# Editing a nanobody against an alphaproteobacterial RNA-binding protein

The starting design is a nanobody that sits across several strands and adjoining loops of its target, an RNA-binding protein from Alphaproteobacteria.

Target sequence: MSDRLRLDKWLWHARFFKTRGLAQDIIQSGRMRVNGDKIHKSSREIGKGDVLTFPQADRVRVIRVIGIPLRRGSAPEAQIHYEDLDPIPSRMPEDPDAVSFPPPDA

Starting nanobody: EVQLVESGGGLVQAGGSLRLSCAASGFTDNIPFMTWYRQAPGKEREWVAAITTSGISFYADSVKGRFTISRDNSKNTVYLQMNSLKPEDTAVYYCNVETMSLGGKGYEYWGQGTQVTVSS

Co-folded model of the target and the binder:
């Protein structure tokens, strides 16, 4: 049983990025942190207990590694291998004051 | 214009405390990540501490338990409370801001640095 995996492969298996190449790009650009340290080498190995910080979409993710996914599986399968330490509140990003009315002809 | 203004550096005796501030102004994007770095003479710049918008903080092992990072989102200001200072903490301390726009793109910005000198 492996207790470590390459960071680029882990991110891809855990479904944080659609391809391993995208994961490699983020790491090599210097926007990935492991336990607070910036990492540029996509082959850096990680394991249980490591905390990953990286940009994804329009937010920074803070993720604790719980396990090593053996393959890129479904989202529920991937999610058992990590803990989201900075989850988005489900209601805070929305704009509750946004109002639109359909025009009569449009 | 984007500006990062560091302050709070100075000379302090070993065992003393300093509080650094970095005020970020002119940013139009989200600032999801604010960081302190330091560079001692003849050494590479090293990471010290980082904090997310929601207040999740991280520390280098060399400062853990002695330094506290915090931020005031209403002022876009990050602070570094440095306690139990040691001569090896002597360095120029730099504020770093990473921005983020829709789509996760962003830019990295650096302040001018503030000198911290710890005498024995």
């Amino acid at each position: 049983m492996s207790d470590r995996l390459r960071l680029d492969k882990w991110l891809w298996h855990a479904r944080f990025f659609k391809t391993r190449g995208l994961a490699q790009d983020i790491i090599q650009s210097g926007r990935m942190r492991v336990n607070g340290d910036k990492i540029h080498k996509s082959s850096r190995e990680i394991g249980k207990g490591d905390v990953l910080t990286f940009p994804q979409a329009d937010r920074v993710r803070v993720i604790r590694v719980i396990g090593i996914p053996l393959r890129r599986g479904s989202a529920p399968e991937a999610q058992i291998h990590y803990e989201d330490l900075d989850p988005i509140p489900s209601r805070m990003p929305e704009d509750p004051d946004a109002v639109s009315f359909p025009p009569p002809d449009a | 214009e984007v500006q990062l203004v560091e302050s709070g550096g100075g000379l302090v005796q070993a065992g003393g405390s300093l509080r650094l501030s970095c005020a970020a102004s002119g940013f139009t994007d989200n600032i999801p990540f604010m960081t302190w770095y330091r560079q001692a003479p003849g050494k590479e710049r090293e990471w010290v501490a980082a904090i997310t918008t929601s207040g999740i903080s991280f520390y280098a092992d060399s400062v853990k338990g002695r330094f506290t990072i915090s931020r005031d989102n209403s002022k876009n200001t990050v602070y570094l409370q440095m306690n139990s200072l040691k001569p090896e903490d002597t360095a120029v301390y730099y504020c770093n801001v990473e921005t983020m726009s829709l789509g996760g793109k962003g830019y990295e910005y650096w302040g001018q640095g503030t000198q911290v000198t710890v005498s024995s």

Numbering runs sequentially along each chain, with no antibody scheme. Binder P32 and F33 in CDR1 and M100 in CDR3 gather around target V60. In CDR2, F58 covers target V51 and V62, and S54 hydrogen-bonds to target D86. From the framework, W47 rests on target G36 and D37, while Y37 hydrogen-bonds to target R33. CDR3 adds salt bridges, from E98 to target R33 and K38 and from E108 to target K38.

All structures here are modeled, and every binding outcome is a prediction drawn from them, not a measurement. Each variant is built on and compared with the incumbent, the best design so far.

## 1. G106S and E108D

Together, the CDR3 edits G106S and E108D give a predicted loss. G106 has no lasting target contact, and E108 pairs with target K38. Serine restricts the backbone and aspartate shortens the acid's reach, but the variant cannot be placed reliably, so neither can be singled out.

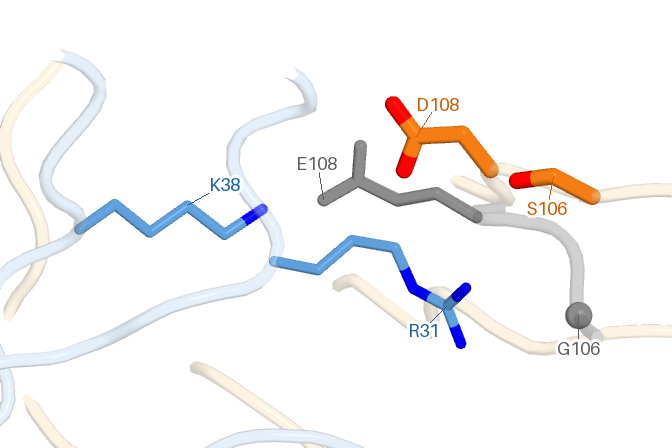
E108D and G106S on the earlier pose near target R31 and K38, with old side chains gray, new ones orange and target residues blue. Here and below, any dashes link polar atoms that lie close in one sampled model; the text counts only contacts that most of the models share.

## 2. T52Y

T52Y in CDR2 is predicted to boost binding and gives a new incumbent. Threonine only grazes target V62 and D86, whereas tyrosine lies against target V62 and hydrogen-bonds to target T53. The longer side chain probably spans a gap to these strands. The nanobody also shifts, and its W47 gains a hydrogen bond to the backbone of target G36.

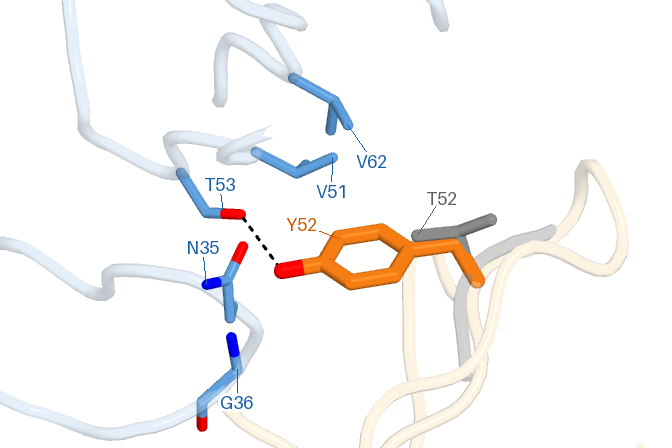
T52Y on the new pose, near target V51, T53 and V62.

## 3. F58L and L102I

Combining F58L in CDR2 with L102I in CDR3 leaves predicted binding about level, and the incumbent stays. Leucine meets target N35 and V51, as F58 now does, and isoleucine keeps the contact of L102 with target D58. Binder W47 gives up its bond to the target backbone while Y37 gains one, changes that may offset each other.

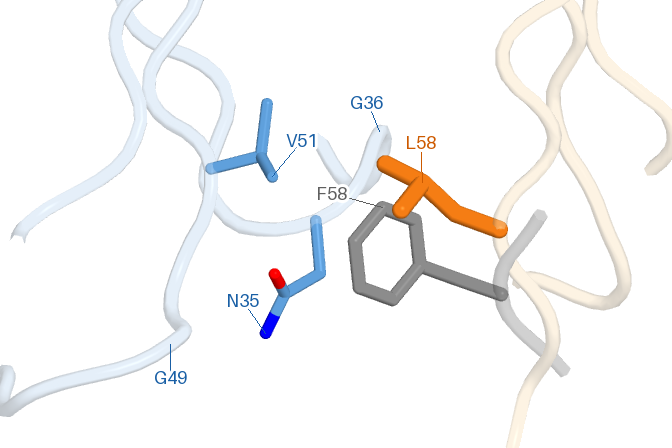
F58L near target N35, G36, G49 and V51.

## 4. F58R and L102V

F58R with L102V makes little predicted difference and is not kept. Arginine preserves the contacts with target N35 and V51 and hydrogen-bonds to the backbone of target G49, while valine still meets target D58. Binder Y37 gains hydrogen bonds as W47, Y52 and G104 lose theirs, which suggests an even trade.

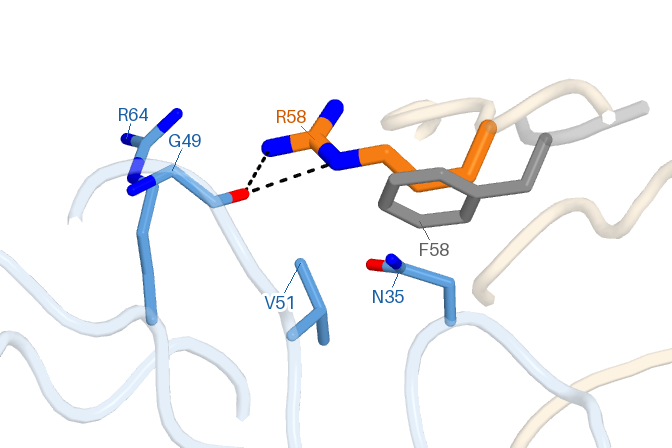
F58R near target N35, G49, V51 and R64.

## 5. D29N

A predicted gain follows from D29N in CDR1, which joins T52Y in the incumbent. Neither side chain touches the target consistently, and the shifted pose loses a hydrogen bond from the binder's G104 backbone to target R31. Removing a negative charge may matter, but the contacts do not explain the gain.

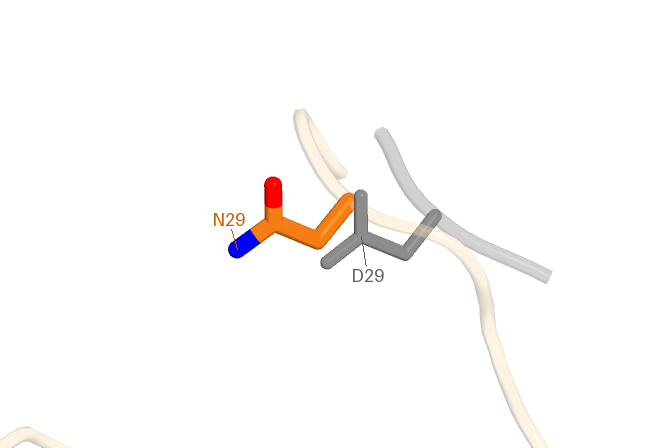
D29N, with no target residue close enough to draw.

## 6. F58Y and N96Q

Pairing F58Y with the CDR3 edit N96Q brings a large predicted loss. In the incumbent, F58 leans on target N35 and V51, and N96 brushes target R33. Both replacements are bigger, so crowding is possible, but the variant has no dependable pose in which to check this.

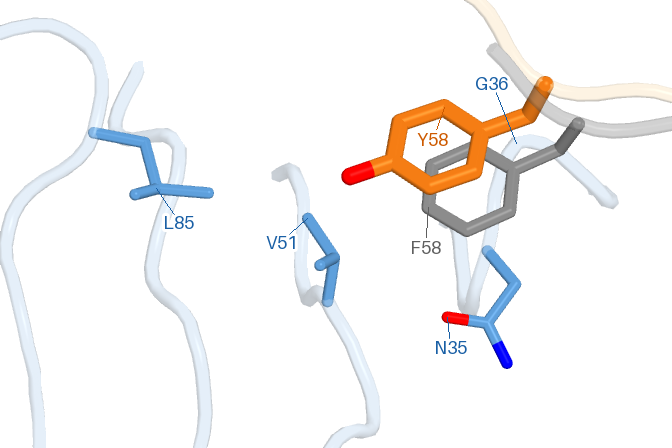
F58Y near target N35, G36, V51 and L85.

## 7. G104L

G104L in CDR3 is predicted to diminish binding. Leucine, like glycine, only skims target R31, so the contacts offer no explanation. The loop may need a backbone shape that glycine adopts more easily.

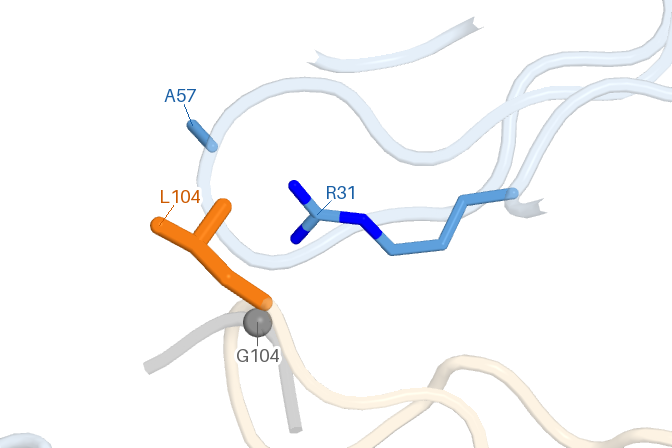
G104L on the new pose, near target R31 and A57.

## 8. Y52L

With Y52L, the predicted loss is large. Leucine still touches target V62 but lacks the tyrosine's packing and hydrogen bond at target T53. The pose moves, and binder Y37 loses its bond to target R33. Hydrophobic contact with target V62 appears insufficient by itself.

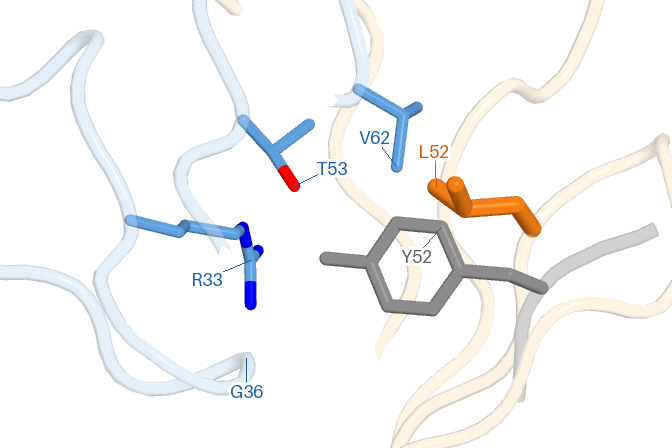
Y52L near target R33, G36, T53 and V62.

## 9. A50G and Y52I

The CDR2 edits A50G and Y52I produce a predicted loss. Glycine gives up the alanine's faint contact with target G36. Isoleucine behaves like leucine, keeping target V62 but leaving target T53, and the bond from binder Y37 to target R33 again disappears. The resemblance points toward position 52, although the edits are not separated.

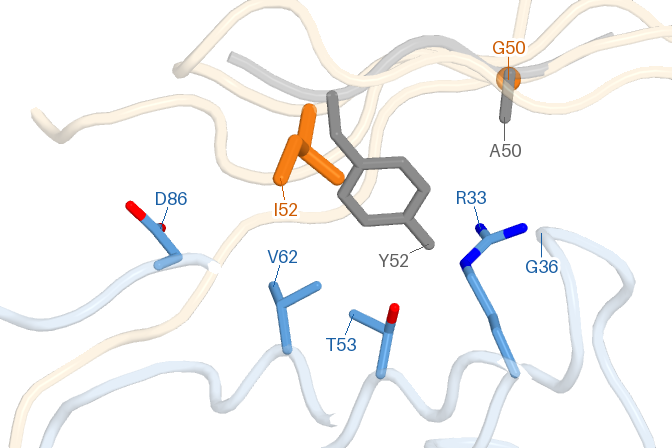
Y52I and A50G near target G36, T53 and V62.

## 10. Y52F

Y52F is predicted to diminish binding sharply. In a shifted pose, the ring still covers target T53 and V62 and even reaches target V60, but it cannot form the tyrosine's hydrogen bond. Since only the hydroxyl is removed, that group seems important, perhaps for seating the ring. The bond may not be the whole reason, because variant 4 loses it at no net predicted cost.

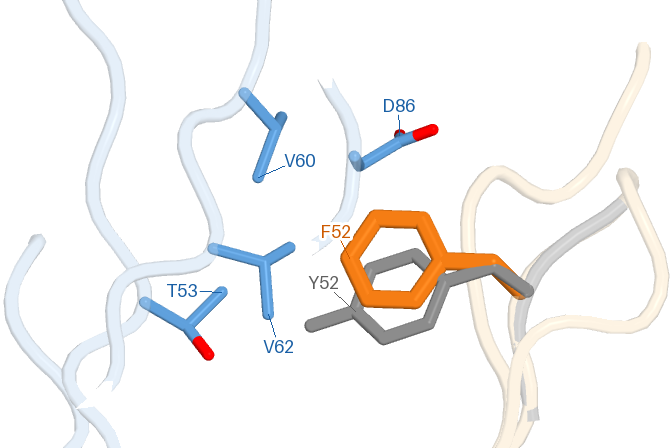
Y52F on the new pose, near target T53, V60, V62 and D86.

## 11. F58H and S101T

F58H together with S101T in CDR3 yields a predicted loss. Histidine retains target N35 and V51, and threonine lightly meets target D58 where serine had no regular partner. As the pose adjusts, binder Y52 reaches target V51 and binder N96 bonds to target R33. These added contacts do not account for a loss, though a more polar ring may suit target V51 less well.

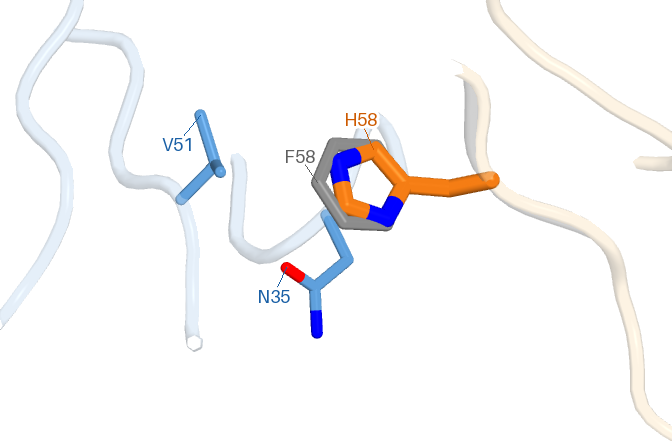
F58H on the new pose, near target N35 and V51.

## 12. F33I and E108D

F33I in CDR1 and E108D together give a large predicted gain, and both enter the incumbent. Phenylalanine touches target R33 and T53, while the smaller isoleucine keeps only the arginine. Aspartate preserves the salt bridge to target K38.

The nanobody resettles, so that its N30 hydrogen-bonds to target D86, A50 closes on target G36, and Y52 extends to target V51. This better fit may explain the gain. Neither edit can be credited alone, and E108D was also part of the predicted loss in variant 1.

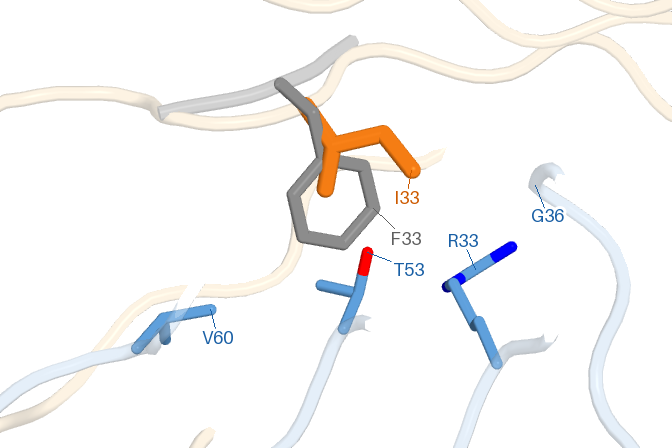
F33I near target R33, G36, T53 and V60.

## 13. N96A

N96A carries a large predicted loss. In the current incumbent, N96 hydrogen-bonds to target R33, which the alanine side chain cannot do. The pose changes, also breaking the bonds from binder Y37 to target R33 and from binder N30 to target D86. New packing against target L85, P93 and P104 apparently cannot replace this polar network.

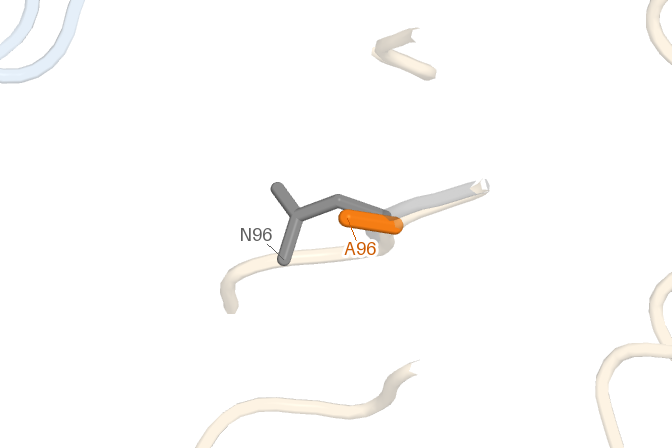
N96A on the new pose, with no target residue close enough to draw.

## 14. F58I

F58I is predicted to diminish binding greatly. Isoleucine still meets target N35 and V51, but the binder moves, parting its N30 from target D86, A50 from target G36, and Y52 from target V51. Leucine and arginine were tolerated in earlier paired edits, so branching next to the backbone may be the difficulty.

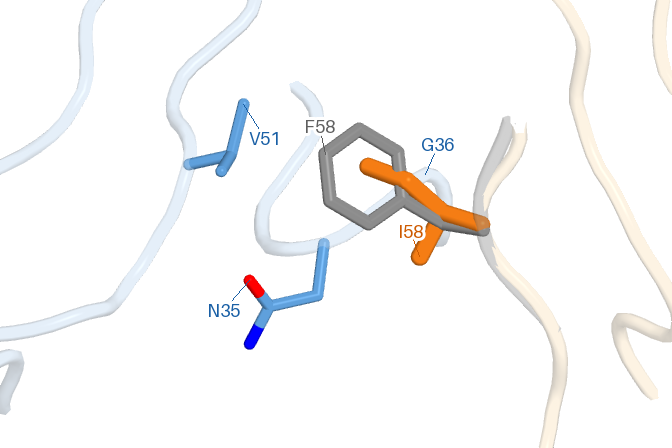
F58I on the new pose, near target N35, G36 and V51.

## 15. T35E

For T35E in CDR1, the result is a large predicted loss. Threonine lies just within reach of target R33, where an acid could in principle form a salt bridge, yet the variant finds no trustworthy pose. Glutamate may be too long, or may be repelled by binder E98, which already engages that arginine.

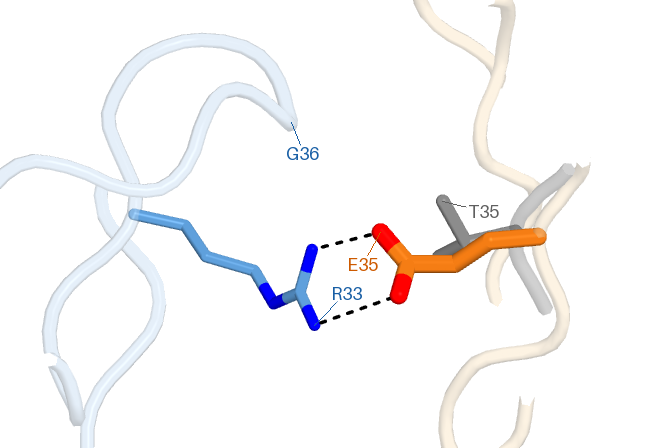
T35E near target R33 and G36.

## 16. Y52V and D108R

Y52V with D108R is predicted to diminish binding severely. Valine retains target V62 but loses the tyrosine's hold on target V51 and T53. Arginine replaces the salt bridge to target K38 with a nearby positive charge. Lost packing and repulsion are both plausible causes, and their shares are unknown.

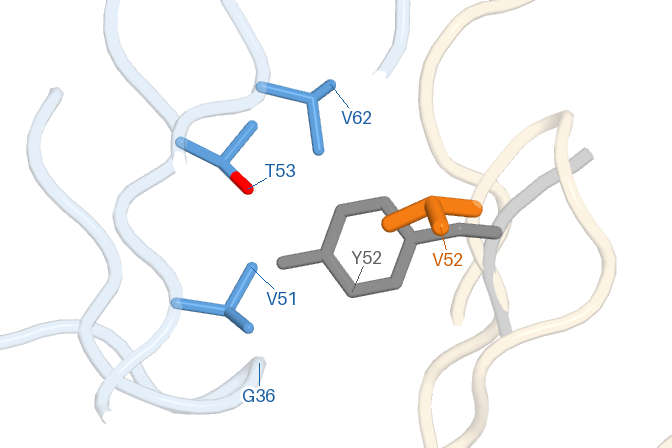
Y52V near target G36, V51, T53 and V62.

## 17. I56Y

The CDR2 edit I56Y leads to a large predicted loss. Isoleucine sits at the fringe of target R64 and L85, and tyrosine makes fuller contact with the leucine. However, the pose shifts, separating binder N30 from target D86 and binder M100 from target D58 and R59. The ring seems to gain local contact at the expense of the wider fit.

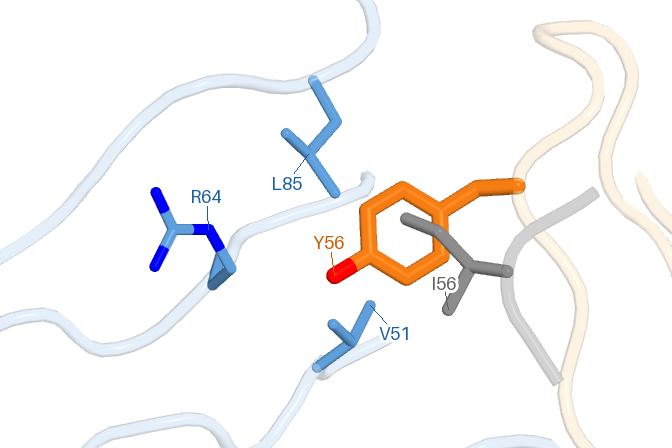
I56Y near target V51, R64 and L85.

## 18. P32K and D108G

P32K in CDR1 plus D108G gives a large predicted loss. Lysine trades the proline's contact with target V60 for a salt bridge to target D86, while glycine abandons the bridge to target K38. Binder N30 and Y37 also lose their hydrogen bonds in the altered pose. The new charge pair apparently cannot cover these combined costs.

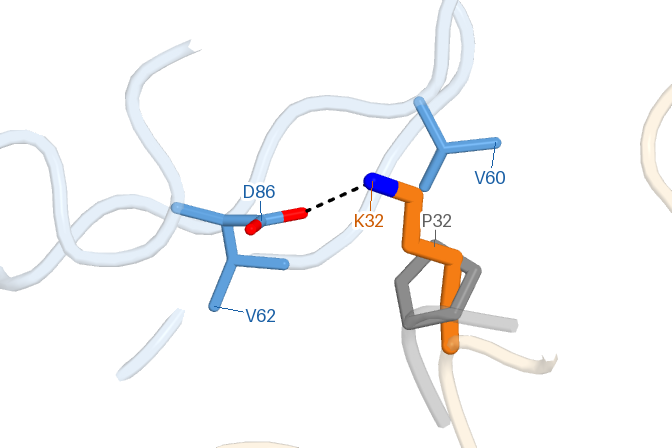
P32K near target V60, V62 and D86.

## 19. P32V

P32V is predicted to diminish binding steeply. Valine touches target V60 as proline does, but the binder shifts, its N30 and Y37 lose their hydrogen bonds, and M100 leaves target D58. Proline's value may lie in holding CDR1 in shape, which would also fit variant 18.

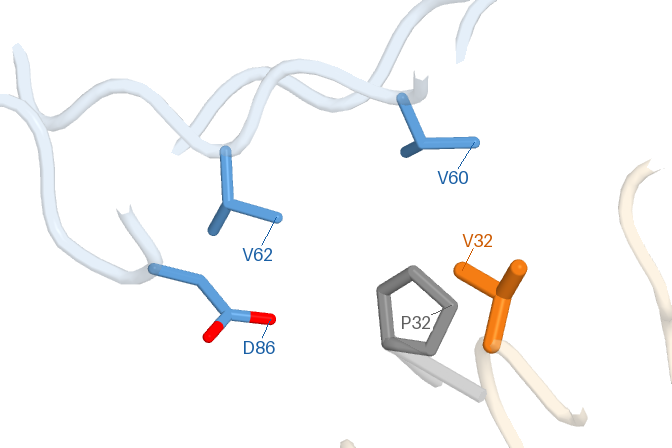
P32V near target V60, V62 and D86.

## What this target wants from a binder

The best design is variant 12, carrying D29N, F33I, T52Y and E108D. It shows a large predicted gain over the start, and its interface is modeled with confidence.

Final nanobody: EVQLVESGGGLVQAGGSLRLSCAASGFTNNIPIMTWYRQAPGKEREWVAAIYTSGISFYADSVKGRFTISRDNSKNTVYLQMNSLKPEDTAVYYCNVETMSLGGKGYDYWGQGTQVTVSS

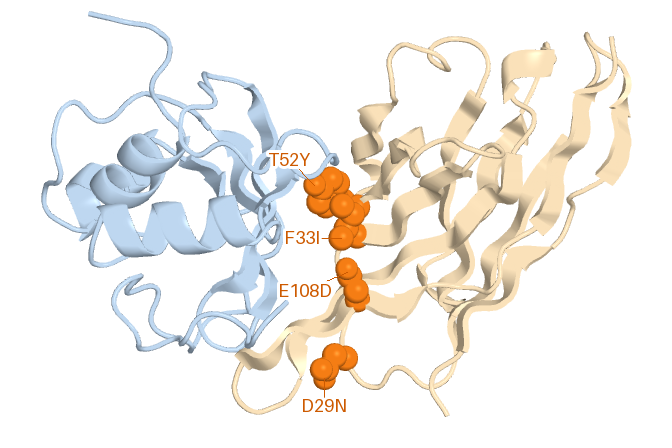
The final complex, with the target pale blue, the binder pale orange and side chains that differ from the start as orange spheres.

On the target's strands, the predictions favor tyrosine at binder position 52, with its ring over target V51, T53 and V62 and its hydroxyl bonded to the threonine. They also favor proline at 32 against target V60 and phenylalanine at 58 against target N35 and V51, although leucine and arginine at 58 are tolerated in paired edits. Binder W47, A50 and M100 extend the packing to the neighboring loops.

Around target R33 and K38, the favored design offers hydrogen bonds from Y37 and N96 and negative charge from E98 and D108. Isoleucine at binder position 33 is supported only together with D108. Elsewhere in CDR1, N30 bonds to target D86, and asparagine is preferred to aspartate at 29 for reasons the contacts do not reveal.

The predictions argue against removing the binder's hydroxyl or ring at 52, trimming 96 to alanine, or replacing proline at 32. They also disfavor glutamate at 35, tyrosine at 56, isoleucine at 58 and leucine at 104, and probably the removal of the acid at 108, which is seen only in paired edits. Several of these variants keep or add a local contact while losing others farther away, so each edit is best judged by how the whole nanobody sits.